# Nanobody variants against a putative SnoaL-like enzyme from Streptomyces

The nanobody covered a mixed surface of helix, strand and loop on its target, a putative SnoaL-like aldol condensation-catalyzing enzyme from Streptomyces. Aliphatic and aromatic side chains lay there alongside charged ones.

Target sequence: MSTPEQNRELVLTAFDTLFGKRDYEAAQEFWSEDYRQHSRHIPPGREGLFDLVRALPATLRYDNQLAVAEGDYVMLYGRYSGTGDAAAVVADVVHVENGRLTEHWDVWEDEASRAESASGLPMFGDHFPPDRAG

Starting nanobody sequence: EVQLVESGGGLVQPGRSLTLSCAASGFTFDLYSMTWYRQAPGKQRELVAFISSDSILYADSVKGRFTISRDNAKNSIYLQMNSLRPEDTALYYCAAMRVRMSSGWNVDIYWGQGTQVTVSS

Here is the predicted structure of the unmutated complex.
Amino acid sequence: MSTPEQNRELVLTAFDTLFGKRDYEAAQEFWSEDYRQHSRHIPPGREGLFDLVRALPATLRYDNQLAVAEGDYVMLYGRYSGTGDAAAVVADVVHVENGRLTEHWDVWEDEASRAESASGLPMFGDHFPPDRAG
Amino acid sequence: EVQLVESGGGLVQPGRSLTLSCAASGFTFDLYSMTWYRQAPGKQRELVAFISSDSILYADSVKGRFTISRDNAKNSIYLQMNSLRPEDTALYYCAAMRVRMSSGWNVDIYWGQGTQVTVSS
Repeated sequence: MSTPEQNRELVLTAFDTLFGKRDYEAAQEFWSEDYRQHSRHIPPGREGLFDLVRALPATLRYDNQLAVAEGDYVMLYGRYSGTGDAAAVVADVVHVENGRLTEHWDVWEDEASRAESASGLPMFGDHFPPDRAG
Repeated sequence: EVQLVESGGGLVQPGRSLTLSCAASGFTFDLYSMTWYRQAPGKQRELVAFISSDSILYADSVKGRFTISRDNAKNSIYLQMNSLRPEDTALYYCAAMRVRMSSGWNVDIYWGQGTQVTVSS
């Protein structure tokens, strides 16, 4: 039985393995064979997730700002960039069971530039992204 | 109407070669990544080879034996399969995938029907 802190570190390592290193053989040891996802953006199952990541540009980058765990759930606040368009700020929720990622949810928002921000404060980190061209 | 049509499958002896083709229509071919998959009865589908504008990937089980190529002028991909083994027996099919990146990742996927490859004595 894993602690919340162990679950947090497991999920962060899994995300780095898949999105950072793009090491699909190693990543399949983190995602369970019966992995399910509720994202509007990702095709079904573990294979749907890996197919999606393979189709993304090689410049894809994931940066994590906050990861918190409660019981068997880990919530991540992060940023996916390097895809040609505006970066996405994403809250990911992951369920962990038996040391593997078994279920996932997310919500997405395009990262606001300074011109798009009603608050004048960035959605991620300490700096706004550049304004969109055109 | 989107179509992906595989051809070139058949029965071959171990050690021989075979070339599969996948002809695409109904979408802007250049914008899509293309994948060859295979599936044997009772097994999960397996990625065999992937090709995009900036990368090519192979399953470890086929590296050095199989080669994927792409001809955008003919809207086609190919799989050259050399040194075939009985374990390469499967239904081989192609898929086209595009991720559009506007308000998240929007996935378009198209699948072919497949062509059978049987490697047997």

All structures and outcomes described here were computational predictions, and none was tested in the laboratory. Residues are numbered sequentially along each chain, without an antibody numbering scheme.

In the starting design, the binder's CDR3 lay against target Pro43, Leu52, Leu56, Tyr80 and Trp108, while CDR2 and framework residues met target Asp51, Arg54 and Ala55. Each candidate was made from, and compared with, the current lead, meaning the best design up to that point.

1. The predicted effect of M101L and W105F, both in CDR3, was a reduction in binding relative to the starting design. Binder Met101 had touched target Thr83. Binder Trp105 had lain against target Leu52, Leu56, Tyr80 and Trp108, with a backbone hydrogen bond to His41. The candidate could not be placed reliably on the target. A smaller ring may have covered this hydrophobic patch less well, but the two edits were not separated.

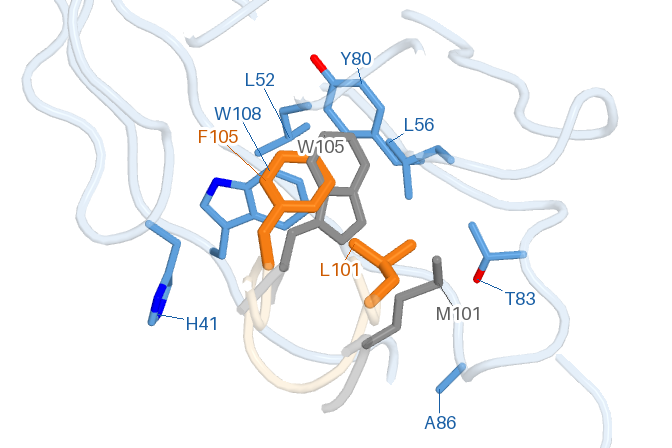
M101L and W105F near target Leu52, Tyr80, Thr83 and Trp108, with old side chains in gray, new ones in orange and target residues in blue. Here and below, any dashes link polar atoms that lie close in one sampled model; only those that persist from model to model count as bonds in the text.

2. The F50Y candidate, edited in CDR2, was predicted to bind far worse. Binder Phe50 had rested on target Arg54 and Ala55, and no dependable arrangement emerged for tyrosine. The edit added only a hydroxyl, which suggested little room, or no polar partner, at the tip of the ring.

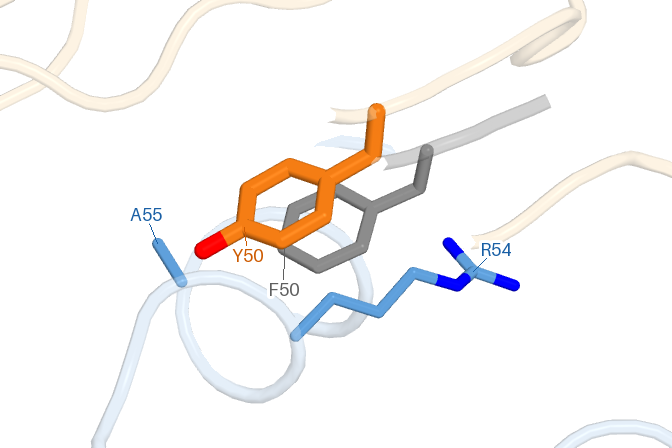
F50Y beside target Arg54 and Ala55.

3. With M101V and S103N in CDR3, modelled engagement with the target faded sharply. Binder Met101 had contacted target Thr83, and Ser103 had grazed target His41 and Asp110. Valine is shorter than methionine and asparagine is bulkier than serine, so either could have spoiled the fit. The candidate's geometry was too uncertain to tell.

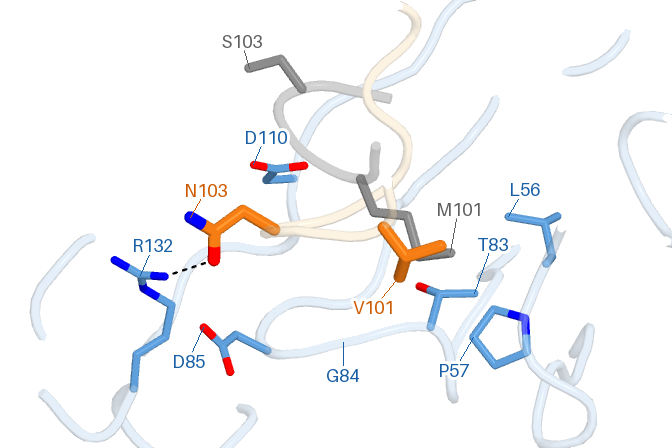
M101V and S103N with target Leu56, Thr83, Asp85 and Asp110.

4. The computed affinity of the I109M candidate was lower than that of the current lead. Binder Ile109, late in CDR3, had leaned on target Pro43, whereas the placement of methionine was unresolved. A flexible chain may have cost more to order without offering a new interaction in return.

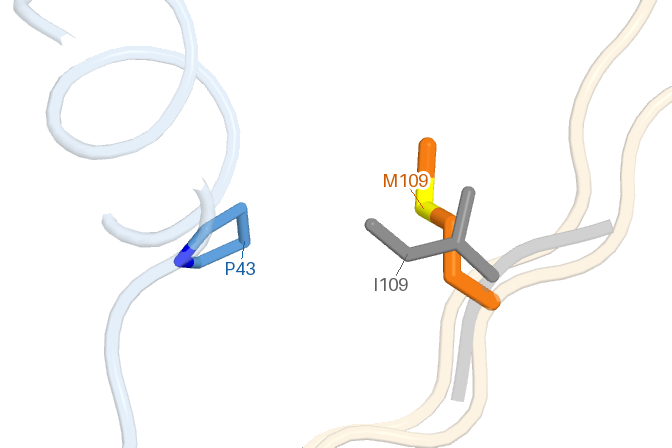
I109M next to target Pro43.

5. Per the model, binding moved upward after the CDR3 edits M97K and S103G, and both were carried forward. Binder Met97 had contacted target Asp51 and Ala55, but Lys97 found no consistent partner. Gly103 replaced serine's glancing contacts with a backbone hydrogen bond to target Asp110, perhaps because glycine allowed a closer approach. The binder also shifted on the target. Its Ser33 reached target Ala55, its Ser52 hydrogen-bonded to the backbone of target Arg54, and its Asp54 formed a salt bridge with target Arg22. In exchange, framework Tyr37 and Arg45 released target Asp51, and framework Leu47 left target Arg54. This comparison alone could credit neither edit.

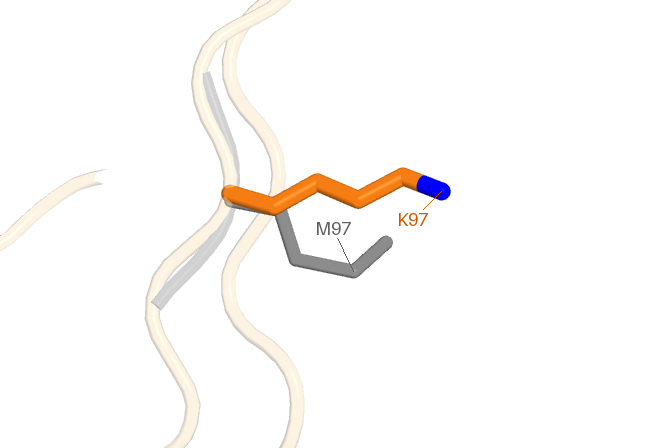
M97K with the old binder laid onto the new pose, and no target residue near enough to be drawn.

6. Judged against the new lead, the expected effect of R100Q in CDR3 was a large reduction in binding. Binder Arg100 had only brushed target Asp85, and the glutamine candidate gave no trustworthy pose. Loss of attraction to that carboxylate was a plausible cause, although so light a contact did not explain the size of the drop.

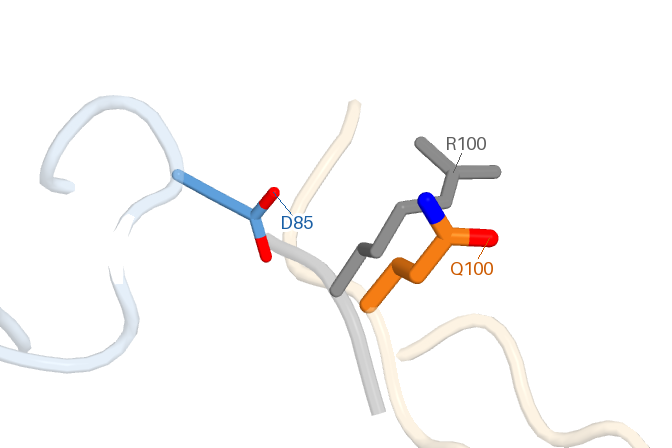
R100Q near target Asp85.

7. The F50W candidate bound the target far worse in the prediction. Binder Phe50 in CDR2 had lain against target Arg54, and the position of the indole could not be established. Together with F50Y, this suggested a site that tolerated little enlargement of the phenyl ring.

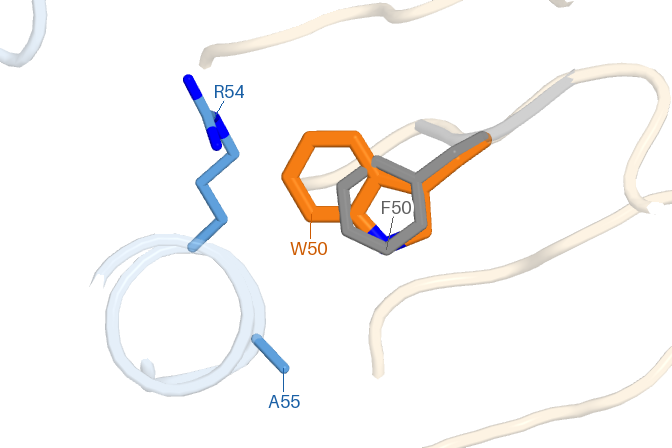
F50W beside target Arg54 and Ala55, with the candidate laid onto the earlier design's pose.

8. With S102K and N106Q in CDR3, predicted engagement intensified, and this candidate became the current lead. Binder Lys102 skimmed target Asp110 as serine had, while Gln106 lightly touched target His41 where asparagine had lacked a steady contact. The clearest change was at the unedited binder Arg100, which gained a salt bridge to target Asp85. Extra positive charge near two aspartates, or a small adjustment of the loop, may have helped, but neither edit was tested alone.

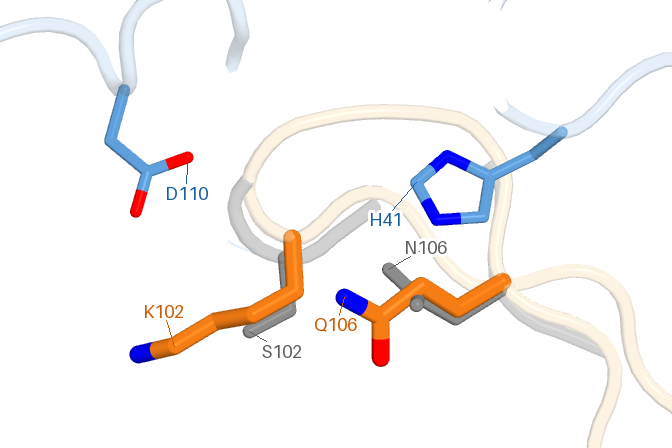
S102K and N106Q with target His41 and Asp110.

9. The modelled affinity of the K97M candidate was higher, and the restored CDR3 methionine was kept. Binder Lys97 had made marginal contact with target Ala55, whereas Met97 settled against Asp51, Leu52 and Ala55, a partly nonpolar stretch of helix that probably suited an uncharged chain. Framework Tyr37 and Leu47 regained their contacts, and binder Asp54 traded its salt bridge for a hydrogen bond to the backbone of target Ala58. The contacts gained earlier by binder Ser33 and Ser52 were lost. The result implied that S103G had supplied the gain in candidate 5, although the background had since changed.

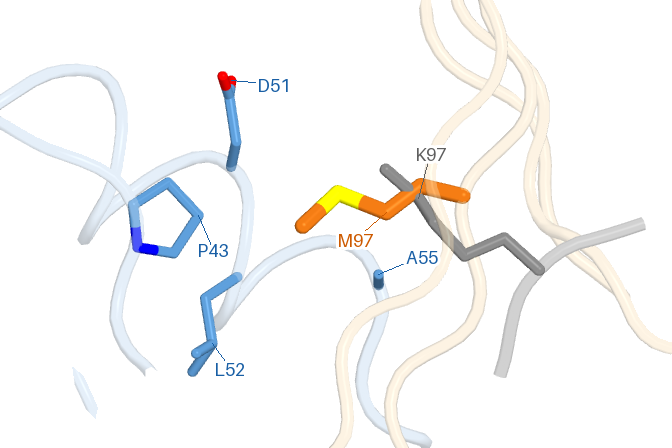
K97M among target Pro43, Asp51, Leu52 and Ala55.

10. After D54F in CDR2 and M101N in CDR3, computed binding moved steeply downward. Binder Asp54 had hydrogen-bonded to target Ala58. Binder Met101 had by then nestled among target Tyr80, Thr83, Asp85, Ala87, Ala88 and Trp108, with a backbone hydrogen bond to Asp85. No reliable complex was obtained. A phenylalanine side chain cannot replace aspartate's hydrogen bond, and asparagine is short and polar for a largely hydrophobic pocket, so either edit could have been responsible.

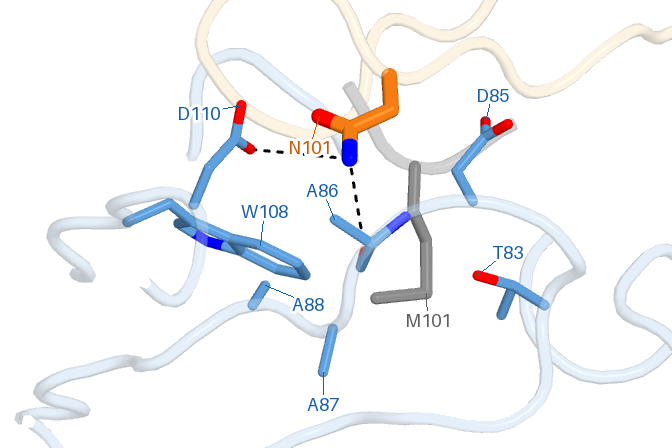
M101N with target Thr83, Asp85, Ala87, Ala88 and Trp108.

11. The predicted effect of G103I in CDR3 was a large loss of binding. Binder Gly103 had made a backbone hydrogen bond to target Asp110, and the isoleucine candidate had no well-defined placement. A branched side chain probably crowded this close approach or disfavored a backbone shape open to glycine.

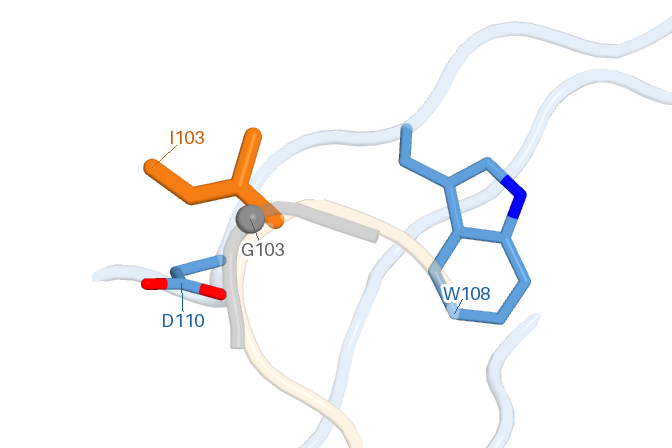
G103I near target Trp108 and Asp110.

12. The W105I candidate, also edited in CDR3, was expected to bind much worse. Binder Ile105 kept the backbone hydrogen bond to target His41 and touched His41, Leu52 and Trp108, but lost tryptophan's contacts with Ile42, Leu56 and Tyr80. Binder Met101 also stopped packing against target Asp85 and Ala87. Hydrophobicity alone appeared insufficient without the breadth of the indole.

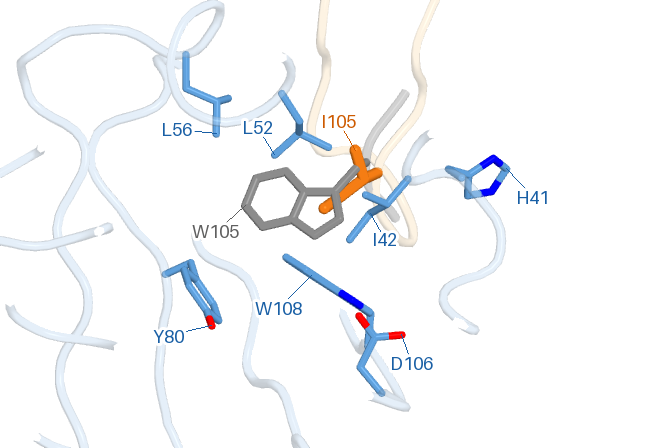
W105I among target His41, Ile42, Leu52, Leu56, Tyr80 and Trp108.

13. With G103R and W105F in CDR3, modelled engagement faded greatly. Binder Arg103 lost glycine's backbone hydrogen bond and only grazed target His41, Trp108 and Asp110, forming no salt bridge despite its charge. Binder Phe105 retained most of tryptophan's contacts but missed target Tyr80, and binder Met101 no longer packed against target Asp85. Both edits may have contributed.

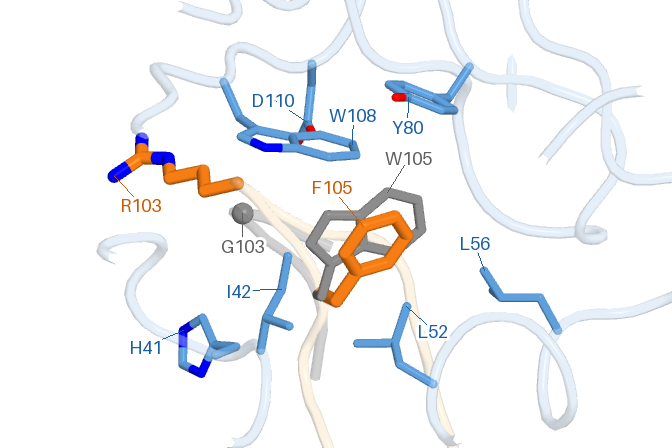
G103R and W105F with target His41, Leu52, Tyr80, Trp108 and Asp110.

14. The computed affinity of the I109R candidate was higher, and it became the current lead. Binder Ile109 in CDR3 had no longer held a steady contact, whereas Arg109 lay against target Asp51 and formed a salt bridge with it. This charge pairing, unavailable to the methionine of candidate 4, apparently outweighed the loss of the backbone hydrogen bond between binder Trp105 and target His41.

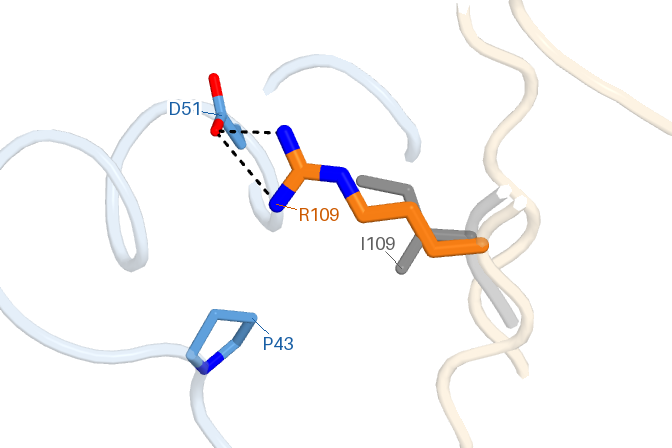
I109R beside target Pro43 and Asp51.

15. Per the model, binding moved downward after W105F alone. Binder Phe105 recovered the backbone hydrogen bond to target His41 and still met Ile42, Leu52 and Trp108, but gave up packing against His41, Leu56 and Tyr80. Broad side-chain coverage therefore seemed to matter more at this CDR3 position than the hydrogen bond.

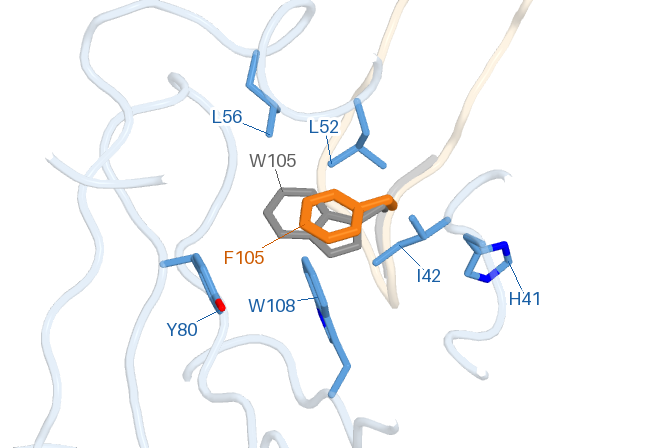
W105F among target His41, Ile42, Leu52, Leu56, Tyr80 and Trp108.

The best design overall was candidate 14, which differed from the start by S102K, S103G, N106Q and I109R. It was predicted to bind far better than the starting design, and its interface was modelled with confidence.

Final nanobody sequence: EVQLVESGGGLVQPGRSLTLSCAASGFTFDLYSMTWYRQAPGKQRELVAFISSDSILYADSVKGRFTISRDNAKNSIYLQMNSLRPEDTALYYCAAMRVRMKGGWQVDRYWGQGTQVTVSS

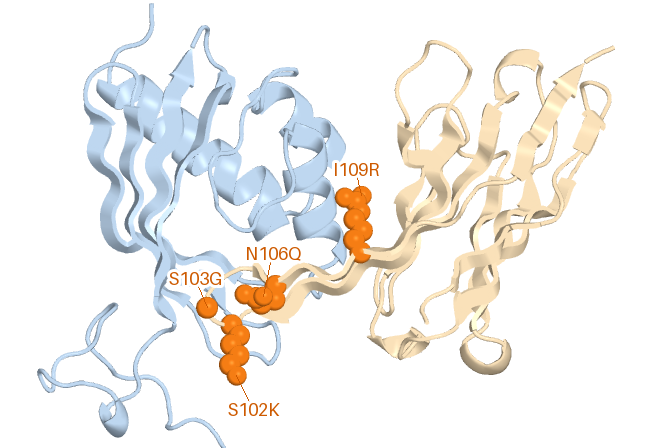
The whole final complex, with the target in pale blue, the binder in pale orange and side chains that differ from the start as orange spheres.

For this target, the predictions favored a hydrophobic CDR3 core. Binder Trp105 spanned target Leu52, Leu56, Tyr80 and Trp108, binder Met101 filled the adjoining pocket, and binder Met97 and Val99 covered the helix around target Leu52 and Ala55. They also favored glycine at binder position 103, where the backbone bonded to target His41 and Asp110, and arginines at positions 100 and 109, near target Asp85 and Asp51 respectively. Binder Phe50 suited target Arg54, while Lys102 and Gln106 were supported only as a pair. The edits to avoid were those that enlarged binder Phe50, shrank Trp105, added bulk at position 103, neutralized Arg100 or placed lysine at position 97. Replacements of Met101 also fared poorly, though always alongside another edit.